Mutating a nanobody against a DUF192 domain-containing protein

The target is a DUF192 domain-containing protein: MLVRVINHTHPYSPWITAKYCDRFFCRLKGLMFSSALDEKEGLLLVEAGDSRIGASIHMLFMRFDIGAVWINSSMKVVDQKLAHRWQSNLMPSAPAKYILEVHPSQLKNFHIGDEISFEPL

The starting binder is a nanobody, numbered sequentially along its chain: QVQLAESGGGLVQPGGSLRLSCSASGGFSSFFFTGWYRQAPGKQRELVASIISNVVRNTNYADSVKGRFTISRDNVEKRVYLEMNNLKPEDTAVYYCNAYRDGEYYWGQGTQVTVSS

All structures and outcomes here are computed, and none is confirmed by experiment.

Suppose the binder's phenylalanine 32 is changed to leucine and tyrosine 100 to aspartate. What happens to binding? It is predicted to weaken greatly. In the starting binder, Phe32 in CDR1 rests against target Ser117, Phe118 and Glu119, while Tyr100 in CDR3 covers target Ile6 and His8 and hydrogen-bonds to Arg4 and Glu119. The variant cannot be placed reliably. Lost ring surface or a negative charge near target Glu119 may be responsible, and the start remains the running best.

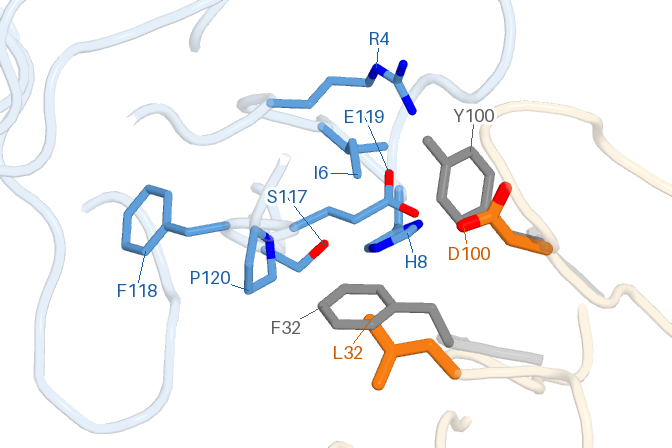
Tyrosine 100 to aspartate and phenylalanine 32 to leucine are overlaid on the earlier pose, with old side chains gray, new ones orange and target residues, including Arg4 and Glu119, blue. Throughout, dashed lines are the polar contacts of just the one model drawn; the discussion ignores those that don't recur across predictions.

Does the binder gain or lose affinity with isoleucine 52 to arginine and tyrosine 100 to tryptophan? It is predicted to gain. In CDR2, Ile52 only grazes the target, whereas Arg52 forms a salt bridge with target Glu115 and hydrogen-bonds to Ser117 and the Ile116 backbone. Binder Trp100 keeps the hydrogen bond to target Glu119 and spreads its larger ring over Arg4, Ile6 and Trp15. Either mutation could explain the gain, and both enter the running best.

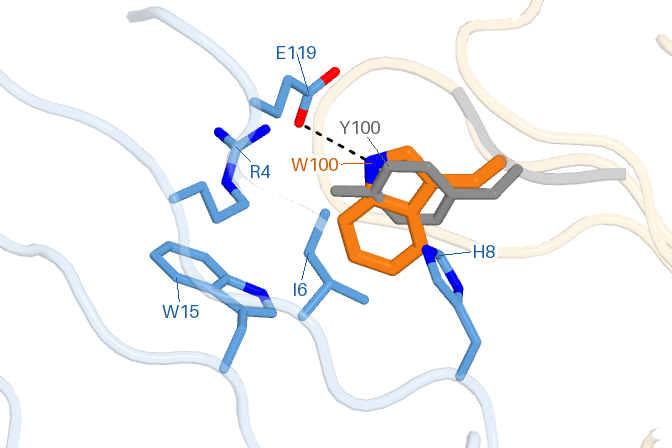
Tyrosine 100 to tryptophan is shown with target Arg4, Ile6, Trp15 and Glu119.

Do phenylalanine 33 to leucine and arginine 52 to asparagine make the binder stickier? No, it is predicted to be far less sticky. Binder Phe33 in CDR1 lies against target His8, and leucine lacks its flat ring. Asparagine, short and neutral, cannot reproduce the salt bridge to target Glu115. Both losses may matter, but no dependable pose emerges.

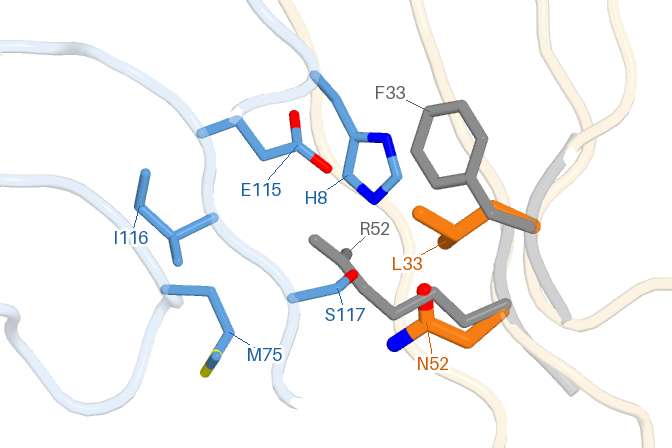
Arginine 52 to asparagine and phenylalanine 33 to leucine are overlaid on the earlier pose near target His8 and Glu115.

Do the binder mutations arginine 52 to leucine and tryptophan 100 to alanine compromise recognition? Yes, predicted recognition suffers. Binder Leu52 trades arginine's polar bonds for packing against target Met75 and Ser117, and Ala100 makes no lasting contact. New packing by binder Phe32, Val55 and Val56 apparently fails to compensate.

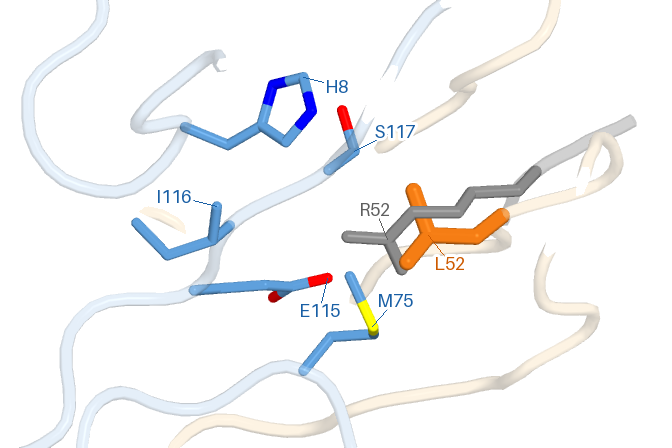
Arginine 52 to leucine is shown with target Met75, Glu115 and Ser117.

Would phenylalanine 33 to serine and tyrosine 105 to tryptophan strengthen the binder's grip? No, the modelled grip weakens sharply. Binder Tyr105 in CDR3 hydrogen-bonds to target His8 and rests on it and Pro11. Both mutations thus alter the surroundings of that histidine, one removing a ring and the other enlarging one. Without a trustworthy pose, the cause stays open.

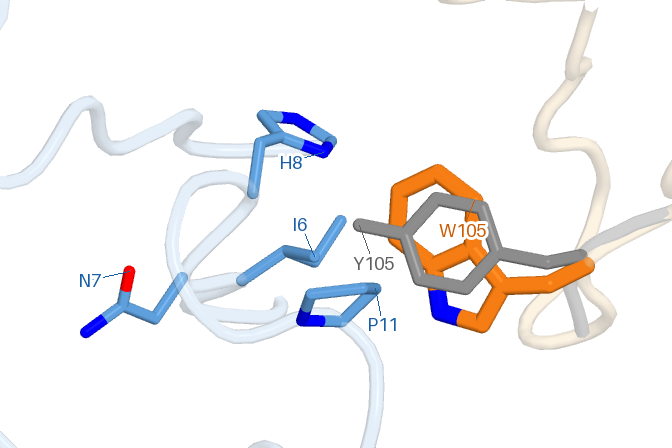
Tyrosine 105 to tryptophan is overlaid on the earlier pose near target His8 and Pro11.

What happens if the binder takes phenylalanine 33 to serine and serine 50 to arginine? Predicted binding becomes much weaker. Binder Ser50 in CDR2 originally hydrogen-bonds to target Glu115. The variant docks differently, with its Ser33 against target His111 and its Arg50 in a salt bridge with target Asp114. Arginine may be too bulky for the original site, though the lost ring could also drive the move.

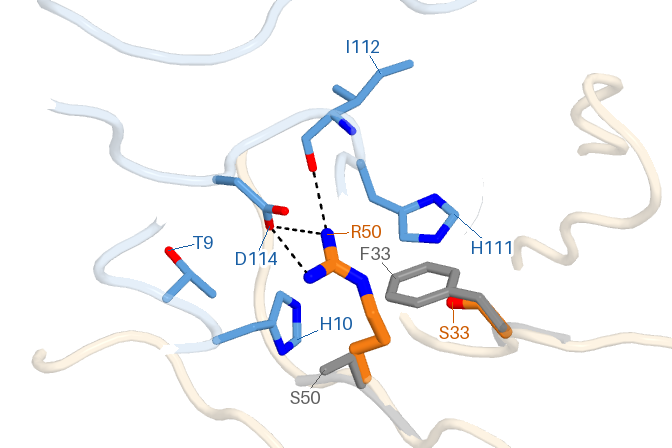
Serine 50 to arginine and phenylalanine 33 to serine appear near target His111 and Asp114, with the old binder overlaid on the new pose.

Is affinity gained or lost with the binder mutations phenylalanine 33 to tyrosine and glycine 103 to arginine? A large loss is predicted. Binder Tyr33 still meets target His8. In CDR3, Gly103 only brushes target Arg4, but Arg103 presses against it, and binder Trp100 loses its contact there. Repulsion between the positive charges is a plausible contributor.

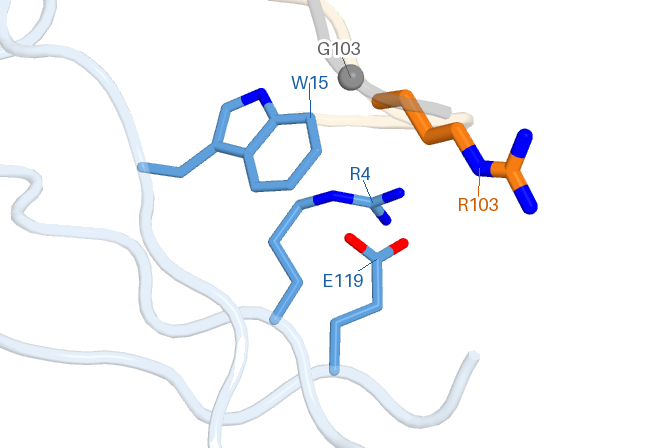
Glycine 103 to arginine is shown with target Arg4, Trp15 and Glu119.

Is the binder stickier with aspartate 102 to arginine and tyrosine 105 to lysine? No, it is computed to be much less sticky. Binder Asp102 in CDR3 sits near the similarly negative target Glu119, so reversing its charge looks attractive. However, the pair adds long, positive side chains to a loop near target Arg4, which may be unfavorable. The variant's placement is too uncertain to tell.

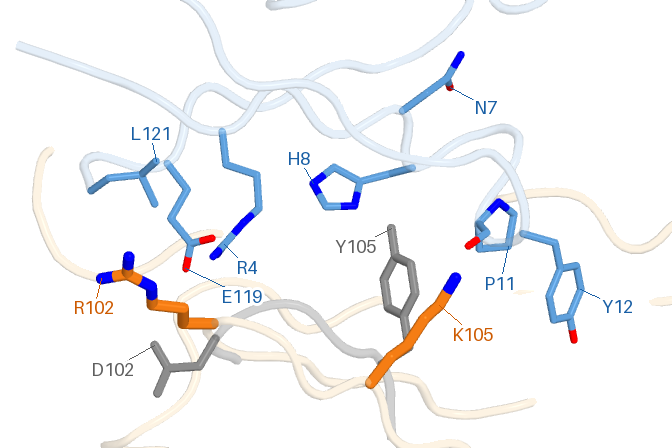
Tyrosine 105 to lysine and aspartate 102 to arginine are overlaid on the earlier pose near target Arg4, His8 and Glu119.

Do serine 50 to threonine and tyrosine 105 to leucine compromise the binder's recognition of the target? Yes, severely, according to the prediction. Threonine keeps a hydroxyl, but its added methyl might disturb the hydrogen bond to target Glu115. Leucine puts a branched chain where a flat ring meets target His8 and Pro11. No reliable pose shows which matters.

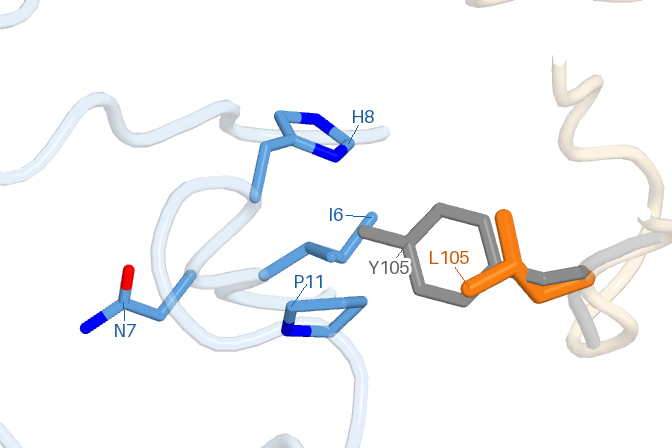
Tyrosine 105 to leucine is overlaid on the earlier pose near target His8 and Pro11.

Would phenylalanine 32 to tyrosine and serine 50 to alanine tighten the binder's grip? No, the predicted grip is far weaker. Alanine lacks the hydroxyl that bonds to target Glu115, while tyrosine adds one to the ring lying along target Ser117 to Pro120. The lost bond may be costly, but the variant finds no convincing position.

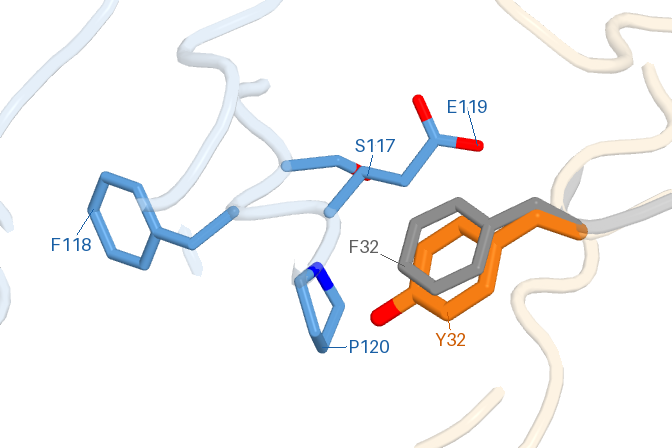
Phenylalanine 32 to tyrosine is overlaid on the earlier pose along target Ser117 to Pro120.

Suppose the binder pairs phenylalanine 32 to tyrosine with tyrosine 105 to isoleucine. How does binding respond? It is expected to weaken. Binder Tyr32 gains a hydrogen bond to target Glu119, but Ile105 lets go of target His8 and Pro11. Binder Trp100 also leaves target Arg4, and binder Lys66 approaches the like-charged target Lys76. Together these shifts seem to outweigh the new bond.

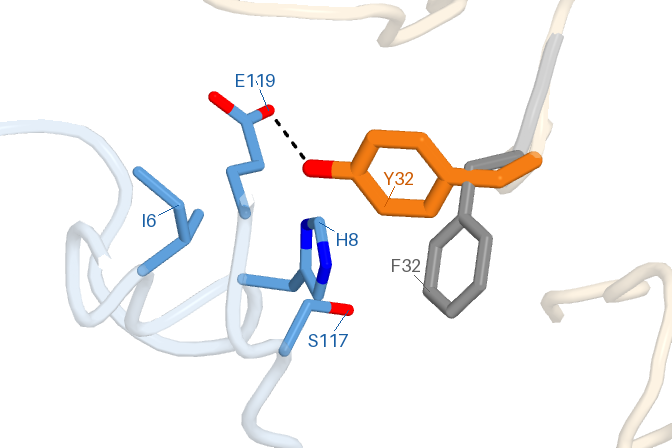
Phenylalanine 32 to tyrosine appears near target His8, Ser117 and Glu119, with the old binder overlaid on the new pose.

Does a binder carrying phenylalanine 32 to leucine and tyrosine 105 to methionine gain or lose affinity? It is predicted to lose heavily. Both replacements are hydrophobic, but neither offers the flat face that the old rings present to target Ser117 through Pro120 and to His8, respectively. Shape may therefore count, although no firm pose supports this.

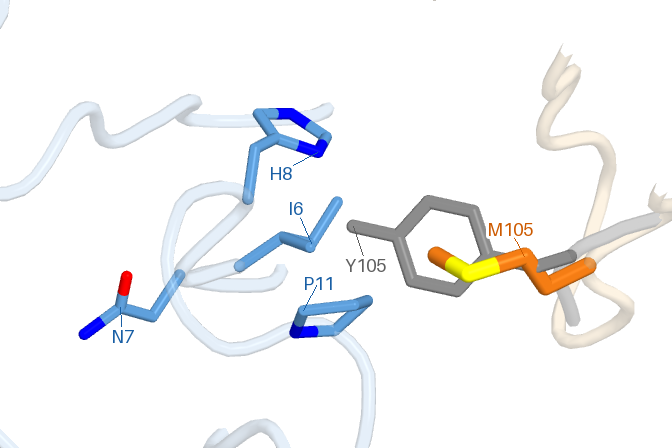
Tyrosine 105 to methionine is overlaid on the earlier pose near target His8 and Pro11.

Do phenylalanine 32 to proline and serine 50 to glutamate make the binder stickier? No, its predicted hold falls steeply. Proline removes the aromatic surface and constrains the CDR1 backbone, while glutamate would place a negative charge beside target Glu115. Either could explain why the variant cannot be docked with confidence.

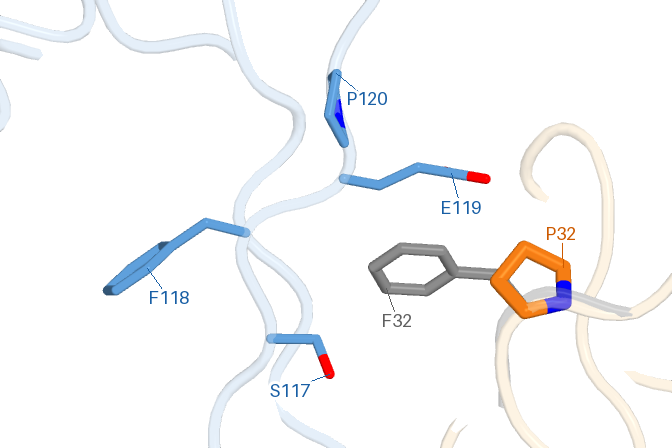
Phenylalanine 32 to proline is overlaid on the earlier pose along target Ser117 to Pro120.

Is recognition compromised by the binder mutations phenylalanine 33 to tyrosine and tyrosine 105 to phenylalanine? Yes, computed recognition is far poorer. Of the rings that meet target His8, the first gains a hydroxyl and the second loses one. The resulting pose is uncertain, and the contacts do not explain so large an effect.

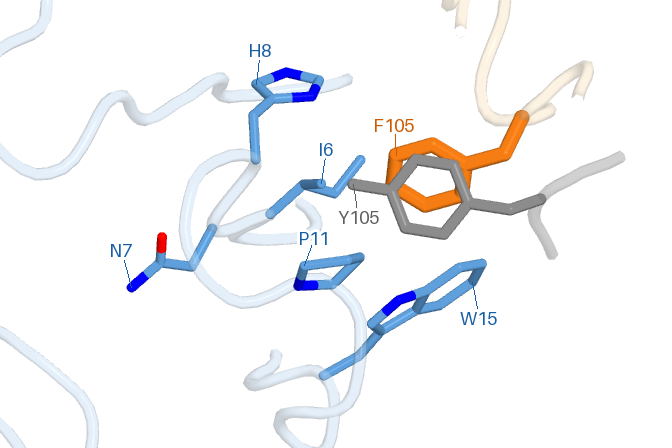
Tyrosine 105 to phenylalanine is shown with target His8, Pro11 and Trp15.

Would glutamate 104 to valine and tyrosine 105 to glycine strengthen the binder's grip? Yes, predicted binding strengthens. Binder position 104 has no stable contact before or after, and Gly105 gives up target His8 and Pro11. However, the backbone of binder Gly103 now hydrogen-bonds to target Trp15 and Glu119, and binder Phe32 reaches target Ile6, although Trp100 loses its hold on target Arg4 and Glu119. CDR3 may be settling into a better fit. Neither mutation can be credited alone, and both join the running best.

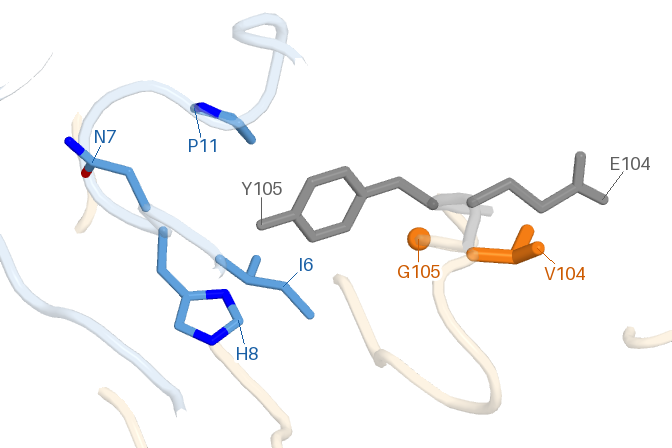
Tyrosine 105 to glycine and glutamate 104 to valine are shown with target Ile6, His8 and Pro11.

What happens if the binder then takes tryptophan 100 to glutamate and aspartate 102 to serine? Binding is predicted to weaken greatly. Binder Trp100 covers target Ile6 and His8, which Glu100 scarcely reaches, and binder Gly103 loses its bond to target Trp15. Binder Ser102 keeps the backbone bond to target Glu119 and removes a like charge, so the lost ring seems the likelier cause.

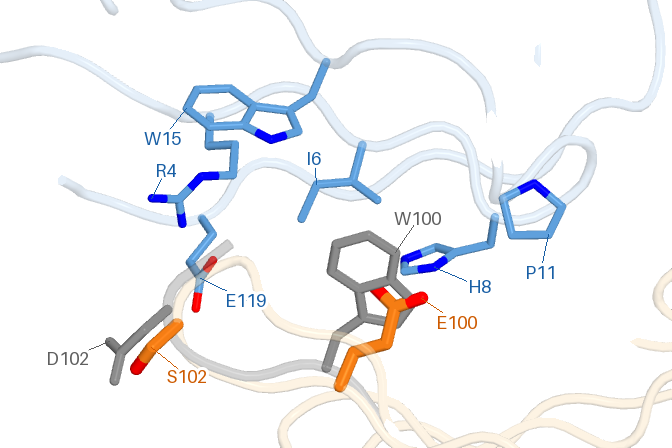
Tryptophan 100 to glutamate and aspartate 102 to serine are shown with target Ile6, His8, Trp15 and Glu119.

Does the binder gain or lose affinity with tryptophan 100 to isoleucine and glycine 103 to tyrosine? A large loss is expected. Isoleucine offers less surface to target Ile6 and His8, and tyrosine may crowd the spot where the binder's backbone meets target Trp15 and Glu119. With no credible pose, both explanations are tentative.

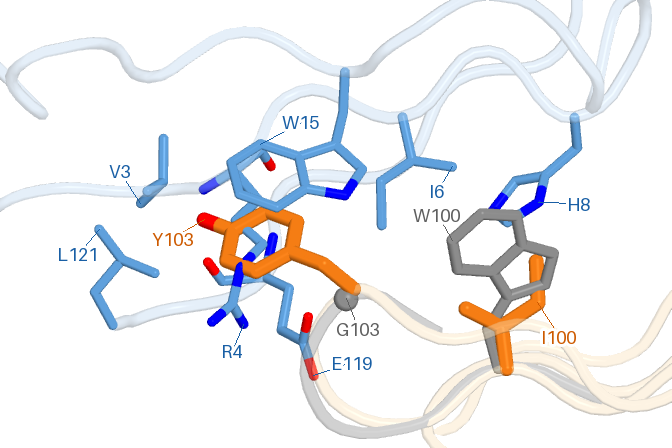
Glycine 103 to tyrosine and tryptophan 100 to isoleucine are overlaid on the earlier pose near target Ile6, Trp15 and Glu119.

The best design overall carries isoleucine 52 to arginine, tyrosine 100 to tryptophan, glutamate 104 to valine and tyrosine 105 to glycine. It is predicted to bind far better than the start, with moderate confidence in its interface.

Its sequence is: QVQLAESGGGLVQPGGSLRLSCSASGGFSSFFFTGWYRQAPGKQRELVASIRSNVVRNTNYADSVKGRFTISRDNVEKRVYLEMNNLKPEDTAVYYCNAWRDGVGYWGQGTQVTVSS

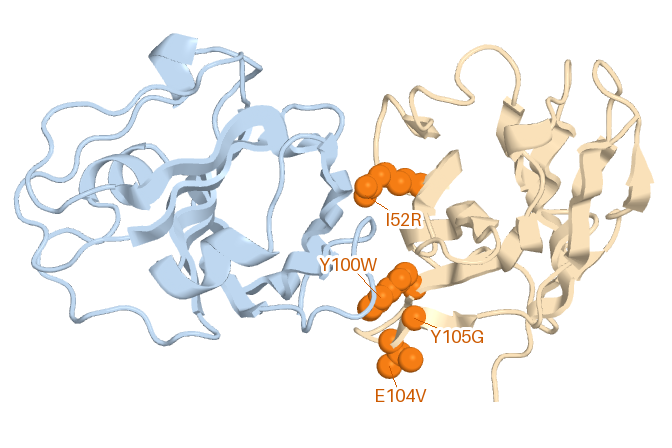
The final complex has the target in pale blue, the binder in pale orange and the mutated side chains as orange spheres.

For this target, the predictions favor aromatic binder residues around target Ile6 and His8: Phe32, Phe33 and Trp100, supported by the untested framework residue Tyr37. Facing target Glu115, they favor a small hydroxyl at binder position 50 and a long, positive arginine at 52. In CDR3, they favor glycine at 103, whose backbone bonds to target Trp15 and Glu119, together with valine at 104 and glycine at 105.

They disfavor variants that strip the rings from binder positions 32, 33 or 100, put an acid at 50 or 100, or bring positive charge near target Arg4. Every replacement tried at binder position 105 other than glycine also belongs to a losing variant. Because all mutations come in pairs, each single-position preference remains an inference.